# Designing a minibinder for UPF0235 protein C4571_02780

The target is UPF0235 protein C4571_02780 from Candidatus Parcubacteria bacterium.

Target sequence: MKIFVKVKPRSKKDGVLKIDTAHFEVRTTSPSREGRANASVIEALARRLGVPKSKIEIIAGSKSRQKVFEILE

Starting binder: SNMSLNEMIDELIEILMDVIFELLEEEGEETKEVIEYRNFVGHFADVKANSDDEEAKREALRELVRILRRNYDRLPKEKRDMVRYVARQLQ

Predicted structure:
């Protein structure tokens, strides 16, 4: 299953907003936009979706605010 | 400088995702167009992640260019320039 994520760094609070069945906005207080942000985004998605972090893989946009993740079975 | 096929796919996916999120903001819901574009992004991300086939990546880039040209009026100049740059690399 693929999900499509817009990351908003430097937000006032951390949060995950579900826009629709496949589109999410992840807000983070972190200034980082790169690899560390990816780990934080995966952790936030894992909590929001109720899935283990190991089931969430980034497949596009590792250096971008616009990320595509695969949720593994 | 020279971009790899994967870097070009990532750049154009980023642009198409900007279009998707802009459409979602305007419409307030998933339209047929948003679903279509998201399915394209998912496919192209798979081609990048799971294929070493250069021709498959070039074909993905050609499709990304076509989709983005249909949305040219939504793109700022620098993004239109990126689309033109990628198109030239595929000739």
């Amino acid at each position: 299953m693929k999900i499509f994520v817009k990351v908003k760094p430097r937000s006032k609070k951390d949060g995950v907003l579900k826009i629709d069945t496949a589109h999410f906005e992840v807000r983070t207080t972190s200034p980082s936009r790169e690899g560390r942000a990816n780990a934080s985004v995966i952790e936030a998605l894992a909590r929001r979706l109720g899935v283990p972090k190991s089931k969430i893989e980034i497949i596009a946009g590792s250096k971008s605010r616009q990320k595509v993740f695969e949720i593994l079975e | 400088s020279n971009m790899s096929l994967n870097e070009m796919i990532d750049e154009l996916i980023e642009i198409l995702m900007d279009v998707i999120f802009e459409l979602l903001e305007e419409e307030g819901e998933e339209t047929k167009e948003v679903i279509e574009y998201r399915n394209f992004v998912g496919h192209f991300a798979d081609v990048k992640a799971n294929s070493d086939d250069e021709e498959a990546k070039r074909e993905a880039l050609r499709e990304l260019v076509r989709i983005l040209r249909r949305n040219y009026d939504r793109l700022p100049k620098e993004k239109r320039d990126m689309v033109r740059y990628v198109a030239r690399q595929l000739q």

Every structure and binding change here is a computer prediction, not a measurement.

## 1. Binder positions 20 and 38

Problem: A candidate mutates I to Q at position 20 and R to H at position 38. Is its predicted binding stronger or weaker than that of the parent, the best design so far?

Solution: Weaker, with no reliable placement on the target. In the parent, I20 in helix 1 only grazes target H23, while R38 in helix 2 lies against target F4, A22 and H23. Histidine may lack arginine's reach, but either mutation could be responsible.

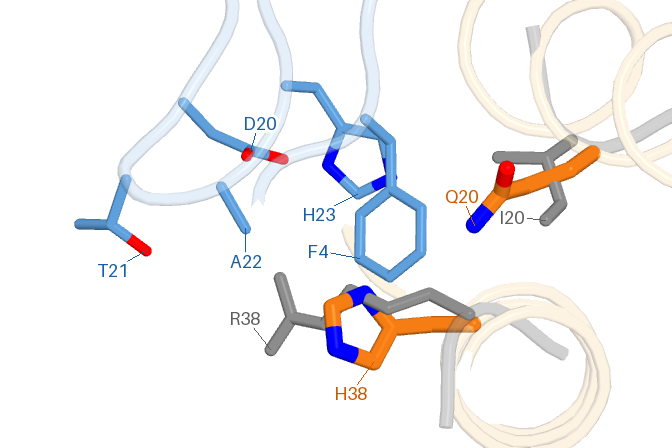
R to H at 38 and I to Q at 20 near target F4, A22 and H23, with old side chains gray, new ones orange and target residues blue. Only one of the repeated predictions is pictured each time, with dashes for its possible hydrogen bonds; the description keeps to bonds found in a majority of the models.

## 2. Binder position 19

Problem: Is V to I at position 19 a predicted gain or loss for binding?

Solution: Seemingly a gain, and this candidate becomes the parent. Neither helix 1 residue keeps a lasting hold on the target, and binder A45 loses touch with target V68, so the contacts do not explain the improvement.

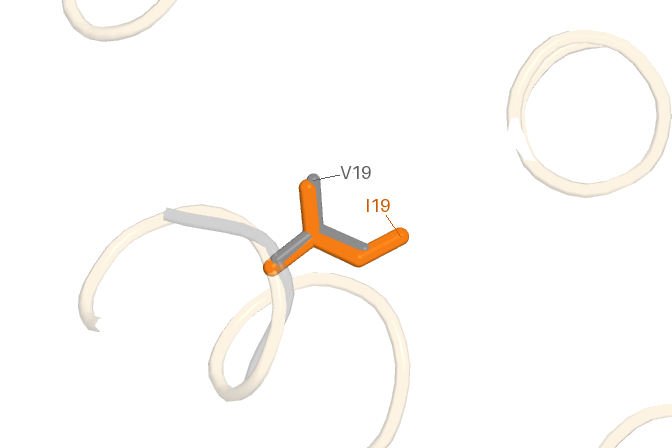
V to I at 19, with no target residue near enough to draw.

## 3. Binder position 48

Problem: What happens to modelled binding if we go with K to A at position 48?

Solution: It gets much weaker. From helix 2, K48 hydrogen-bonds to the backbone of target I59. Alanine has neither the length nor a side-chain donor, and losing this bond probably removes an anchor.

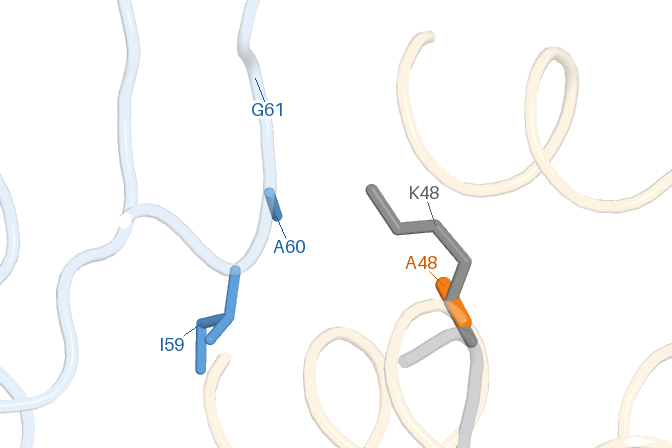
K to A at 48, beside target I59, A60 and G61.

## 4. Binder positions 17 and 20

Problem: With M to W at position 17 and I to G at position 20, should we expect the candidate to bind less or more avidly than the parent?

Solution: Far less avidly, and its placement is uncertain. The parent's M17 nestles against target F4, Q66 and V68. Rigid tryptophan may not fit there, while glycine may loosen helix 1; the effects cannot be separated.

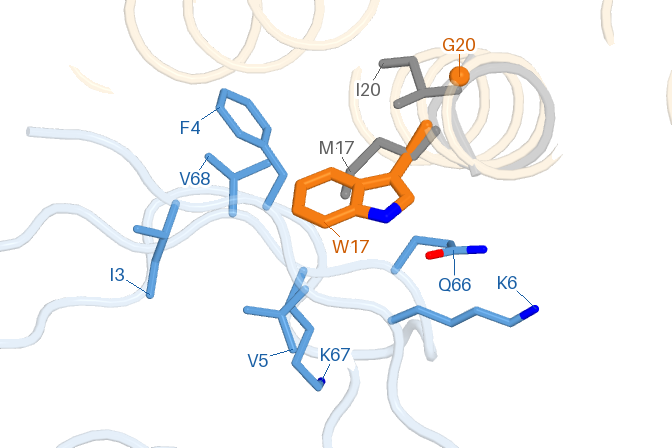
M to W at 17 and I to G at 20, overlaid on the parent's pose near target F4, Q66 and V68.

## 5. Binder positions 14 and 24

Problem: Pick the word for predicted binding after E to R at position 14 and L to F at position 24: stronger or weaker?

Solution: Much weaker, with no dependable bound arrangement. In the parent's helix 1, E14 touches target S64 and Q66, and L24 touches target H23. Either the reversed charge or the bulkier ring could upset the fit.

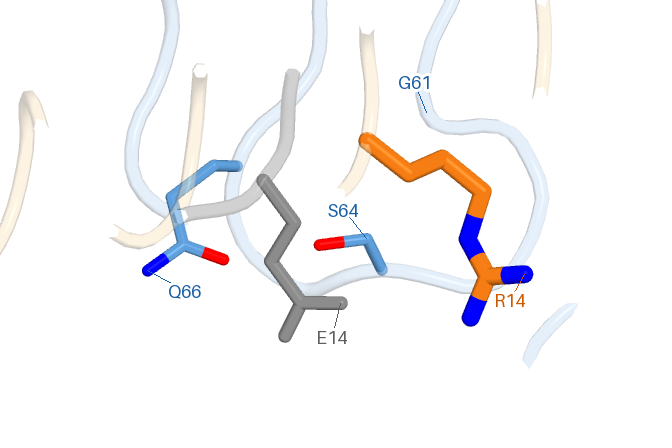
E to R at 14, near target G61, S64 and Q66.

## 6. Binder positions 20 and 45

Problem: Would you call I to V at position 20, with A to L at position 45, a predicted gain or loss?

Solution: Seemingly a loss. Binder V20 still only brushes target H23. L45 extends alanine's contact with target I59 to K2, A60 and V68, and binder R38 gains a salt bridge to target D20. However, binder E14 leaves target S64 and Q66, and binder M17 leaves target F4. Added bulk on helix 2 may shift helix 1, though neither mutation is tested alone.

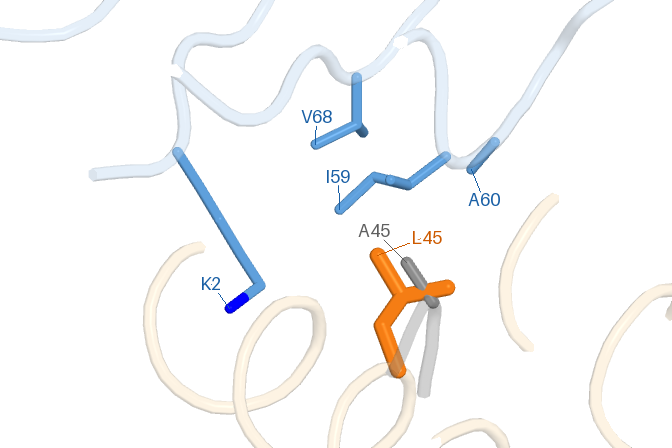
A to L at 45, among target K2, I59, A60 and V68.

## 7. Binder positions 10 and 17

Problem: What happens to computed binding with D to M at position 10 and M to P at position 17?

Solution: It gets much weaker, and no convincing complex emerges. The parent's D10 only skims target A60 and G61. Proline is the likelier culprit, since it disrupts helices and replaces the methionine that meets target F4, Q66 and V68, but the pairing leaves this unproven.

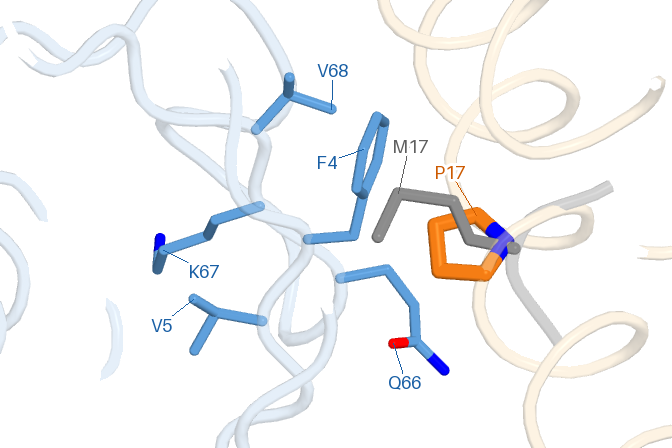
M to P at 17, overlaid on the parent's pose near target F4, Q66 and V68.

## 8. Binder positions 14 and 34

Problem: With E to S at position 14 and V to I at position 34, is the candidate predicted to bind less or more avidly?

Solution: More avidly, so both mutations carry forward. Where E14 merely leans on target S64 and Q66, S14 hydrogen-bonds to them. Binder D10 gains a bond to the backbone of target G61, and binder A45 regains target V68. I34 in helix 2, like valine, hardly reaches target H23. Small, polar serine may allow a closer approach, though the credit belongs to the pair.

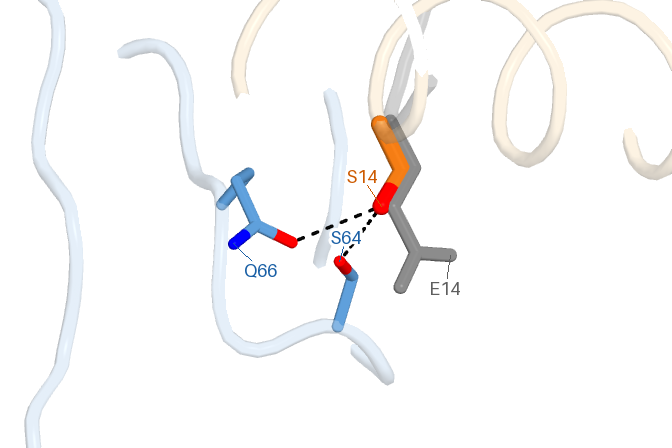
E to S at 14, beside target S64 and Q66.

## 9. Binder position 51

Problem: Does S to T at position 51 make predicted binding stronger or weaker?

Solution: Neither; it is about equal, and the parent stays. This loop position makes no sustained target contact with either residue. Binder A49 slips off target I59 at little apparent cost.

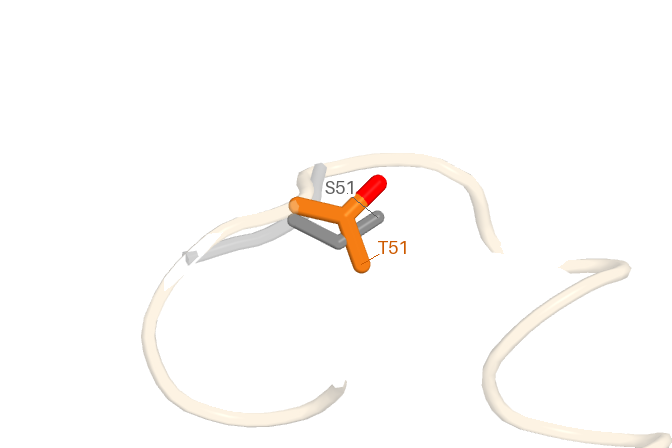
S to T at 51, with no target residue within drawing range.

## 10. Binder positions 14 and 48

Problem: In your view, is S to E at position 14, with K to F at position 48, a modelled gain or loss?

Solution: Seemingly a large loss. Binder E14 bonds to target S64 and adds a salt bridge to target R65, but gives up serine's hydrogen bond to Q66. Binder M17 loses target V68, and F48 abandons target I59 and A60. Like alanine, phenylalanine cannot supply lysine's backbone bond, which may explain much of the drop.

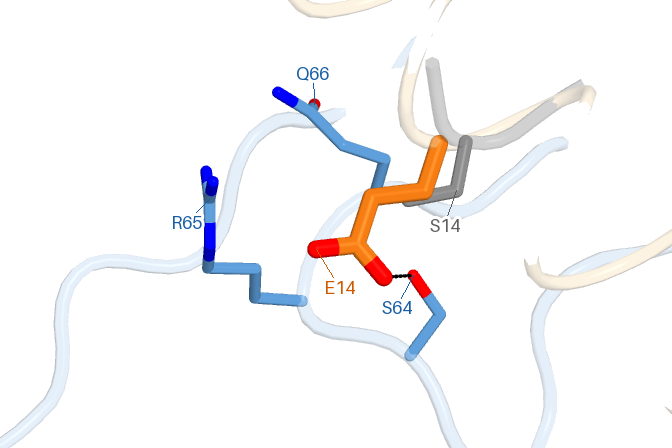
S to E at 14, near target S64, R65 and Q66.

## 11. Binder position 21

Problem: What is expected of binding if we go with F to Y at position 21?

Solution: It gets weaker. F21 in helix 1 sits among target F4, V5, K6, I19 and H23. Tyrosine hydrogen-bonds to the backbone of target F4, K6 and F24, but loses the snug fit against F4 and V5. Binder S14 also loses its bond to target Q66, and binder M17 leaves target V68. Accommodating the hydroxyl seems to cost more than it returns.

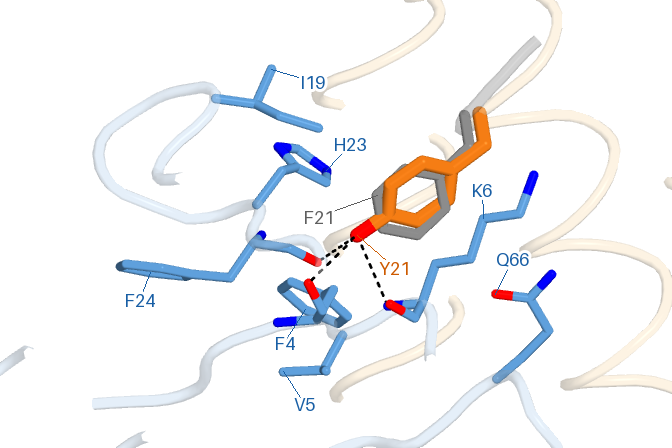
F to Y at 21, among target F4, V5, K6, I19, H23 and F24.

## 12. Binder positions 21 and 46

Problem: With F to H at position 21 and D to G at position 46, does the candidate bind less or more avidly in the model?

Solution: Far less avidly, with no trustworthy placement. Histidine offers a smaller, more polar ring where F21 fits, and glycine removes the salt bridge from helix 2's D46 to target K2. Either could matter.

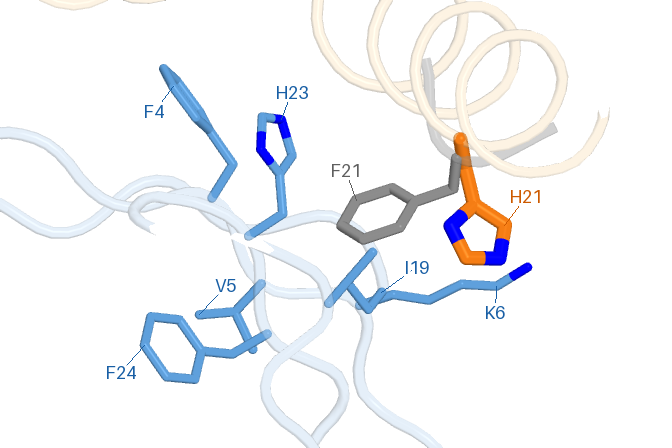
F to H at 21, near target F4, K6, I19 and H23.

## 13. Binder position 38

Problem: Which word fits predicted binding after R to Y at position 38: stronger or weaker?

Solution: Much weaker, and the binder's placement becomes uncertain. Arginine's long, flexible chain lies along target F4, A22 and H23, near acidic D20. A stiff, uncharged ring probably suits this surface poorly, consistent with the earlier histidine candidate.

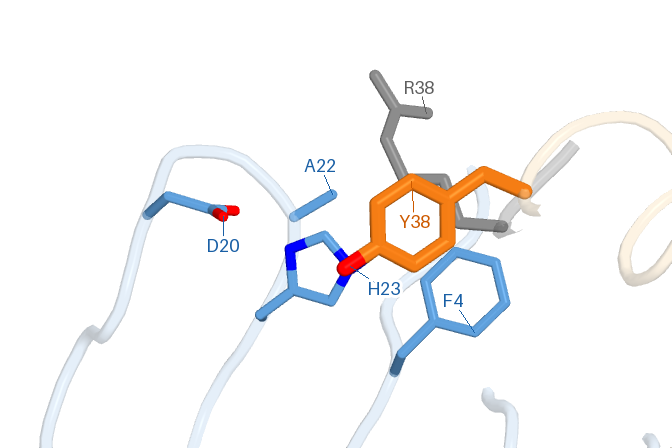
R to Y at 38, near target F4, D20, A22 and H23.

## 14. Binder positions 50 and 51

Problem: Is N to K at position 50, with S to T at position 51, a computed gain or loss?

Solution: Seemingly a gain, and this becomes the parent. N50, at the end of helix 2, has no stable target contact, whereas K50 forms a salt bridge with target E70 despite the like charge of target K2 nearby. Binder T51 stays off the target and makes little difference alone, so lysine probably drives the gain.

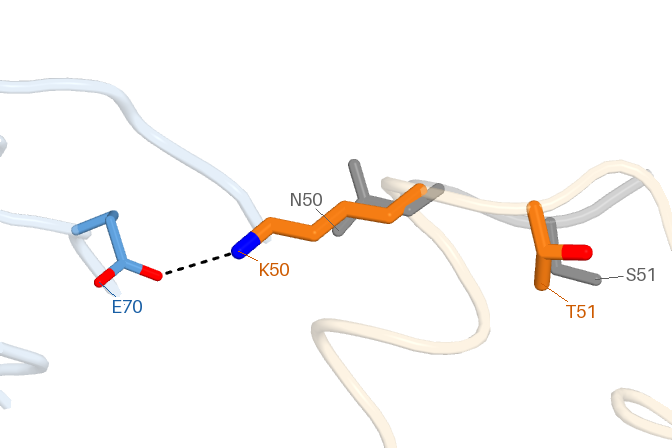
N to K at 50 and S to T at 51, with target E70.

## 15. Binder positions 14 and 42

Problem: What happens to predicted binding with S to N at position 14 and G to Y at position 42?

Solution: It gets much weaker. Binder N14 keeps the bond to target S64 but not Q66. In helix 2, Y42 presses against target K2, F4 and V68, where glycine scarcely meets K2 and F4. Meanwhile binder D10 loses target G61, and binder F21 loses target V5 and I19. Either larger residue may pry helix 1 away.

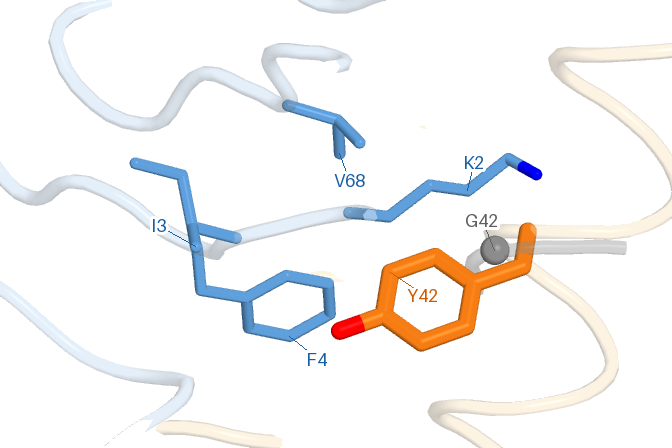
G to Y at 42, against target K2, F4 and V68.

## 16. Binder position 48

Problem: With K to Q at position 48, do you expect the candidate to bind less or more avidly?

Solution: About equally avidly in the prediction, so K48 stays. Glutamine preserves the hydrogen bond to the backbone of target I59. Set beside alanine and phenylalanine, this suggests that a long donor matters more than positive charge.

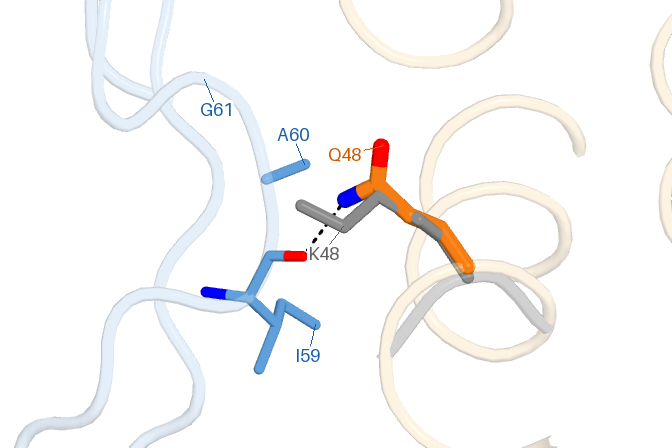
K to Q at 48, beside target I59, A60 and G61.

## 17. Binder position 17

Problem: After M to N at position 17, is modelled binding stronger or weaker?

Solution: Much weaker. M17 contacts target F4, Q66, K67 and V68, but asparagine retains only Q66. Binder I20 settles against target H23 without making up the difference. A short, polar side chain apparently leaves this largely nonpolar patch unfilled.

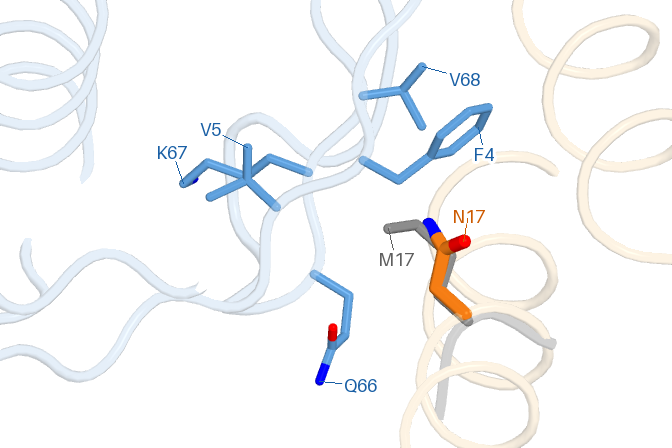
M to N at 17, near target F4, Q66, K67 and V68.

## What this target wants

The best design is candidate 14, which has a confidently modelled interface and is predicted to bind far better than the start. It carries E to S at position 14, V to I at 19, V to I at 34, N to K at 50 and S to T at 51.

Final binder: SNMSLNEMIDELISILMDIIFELLEEEGEETKEIIEYRNFVGHFADVKAKTDDEEAKREALRELVRILRRNYDRLPKEKRDMVRYVARQLQ

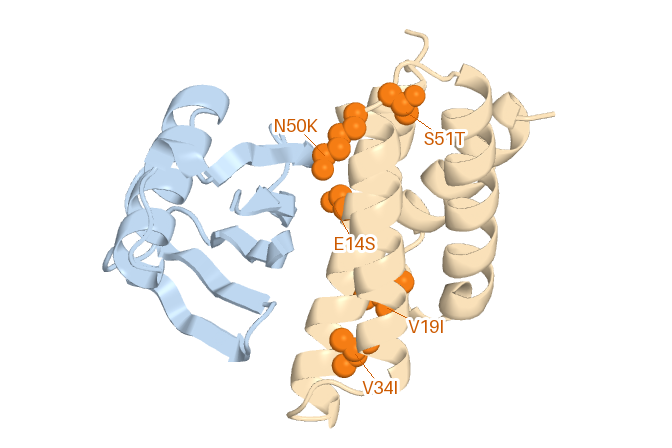
The final complex, with the target pale blue, the binder pale orange and side chains that differ from the start as orange spheres.

The predictions favor a largely nonpolar center against the target's strands: flexible M17 over target F4 and V68, and the plain aromatic ring of F21 between target F4, K6, I19 and H23. Binder R38 and V41 also cover target F4, with position 38 preferring long, flexible arginine to the rings tried.

Around this center, they favor well-placed polar groups. Small S14 bonds to target S64 and Q66, supported by binder D18 at Q66 and binder D10 at G61. Position 48 needs a long donor, K or Q, for the backbone of target I59. Binder D46 pairs with target K2, and binder K50 with target E70.

The predictions argue against polar replacements at binder positions 17 and 21 and against losing the donor at 48. Bulk at 42 or 45 also looks risky, although each is tested only with another mutation: the new contacts there come with losses along helix 1.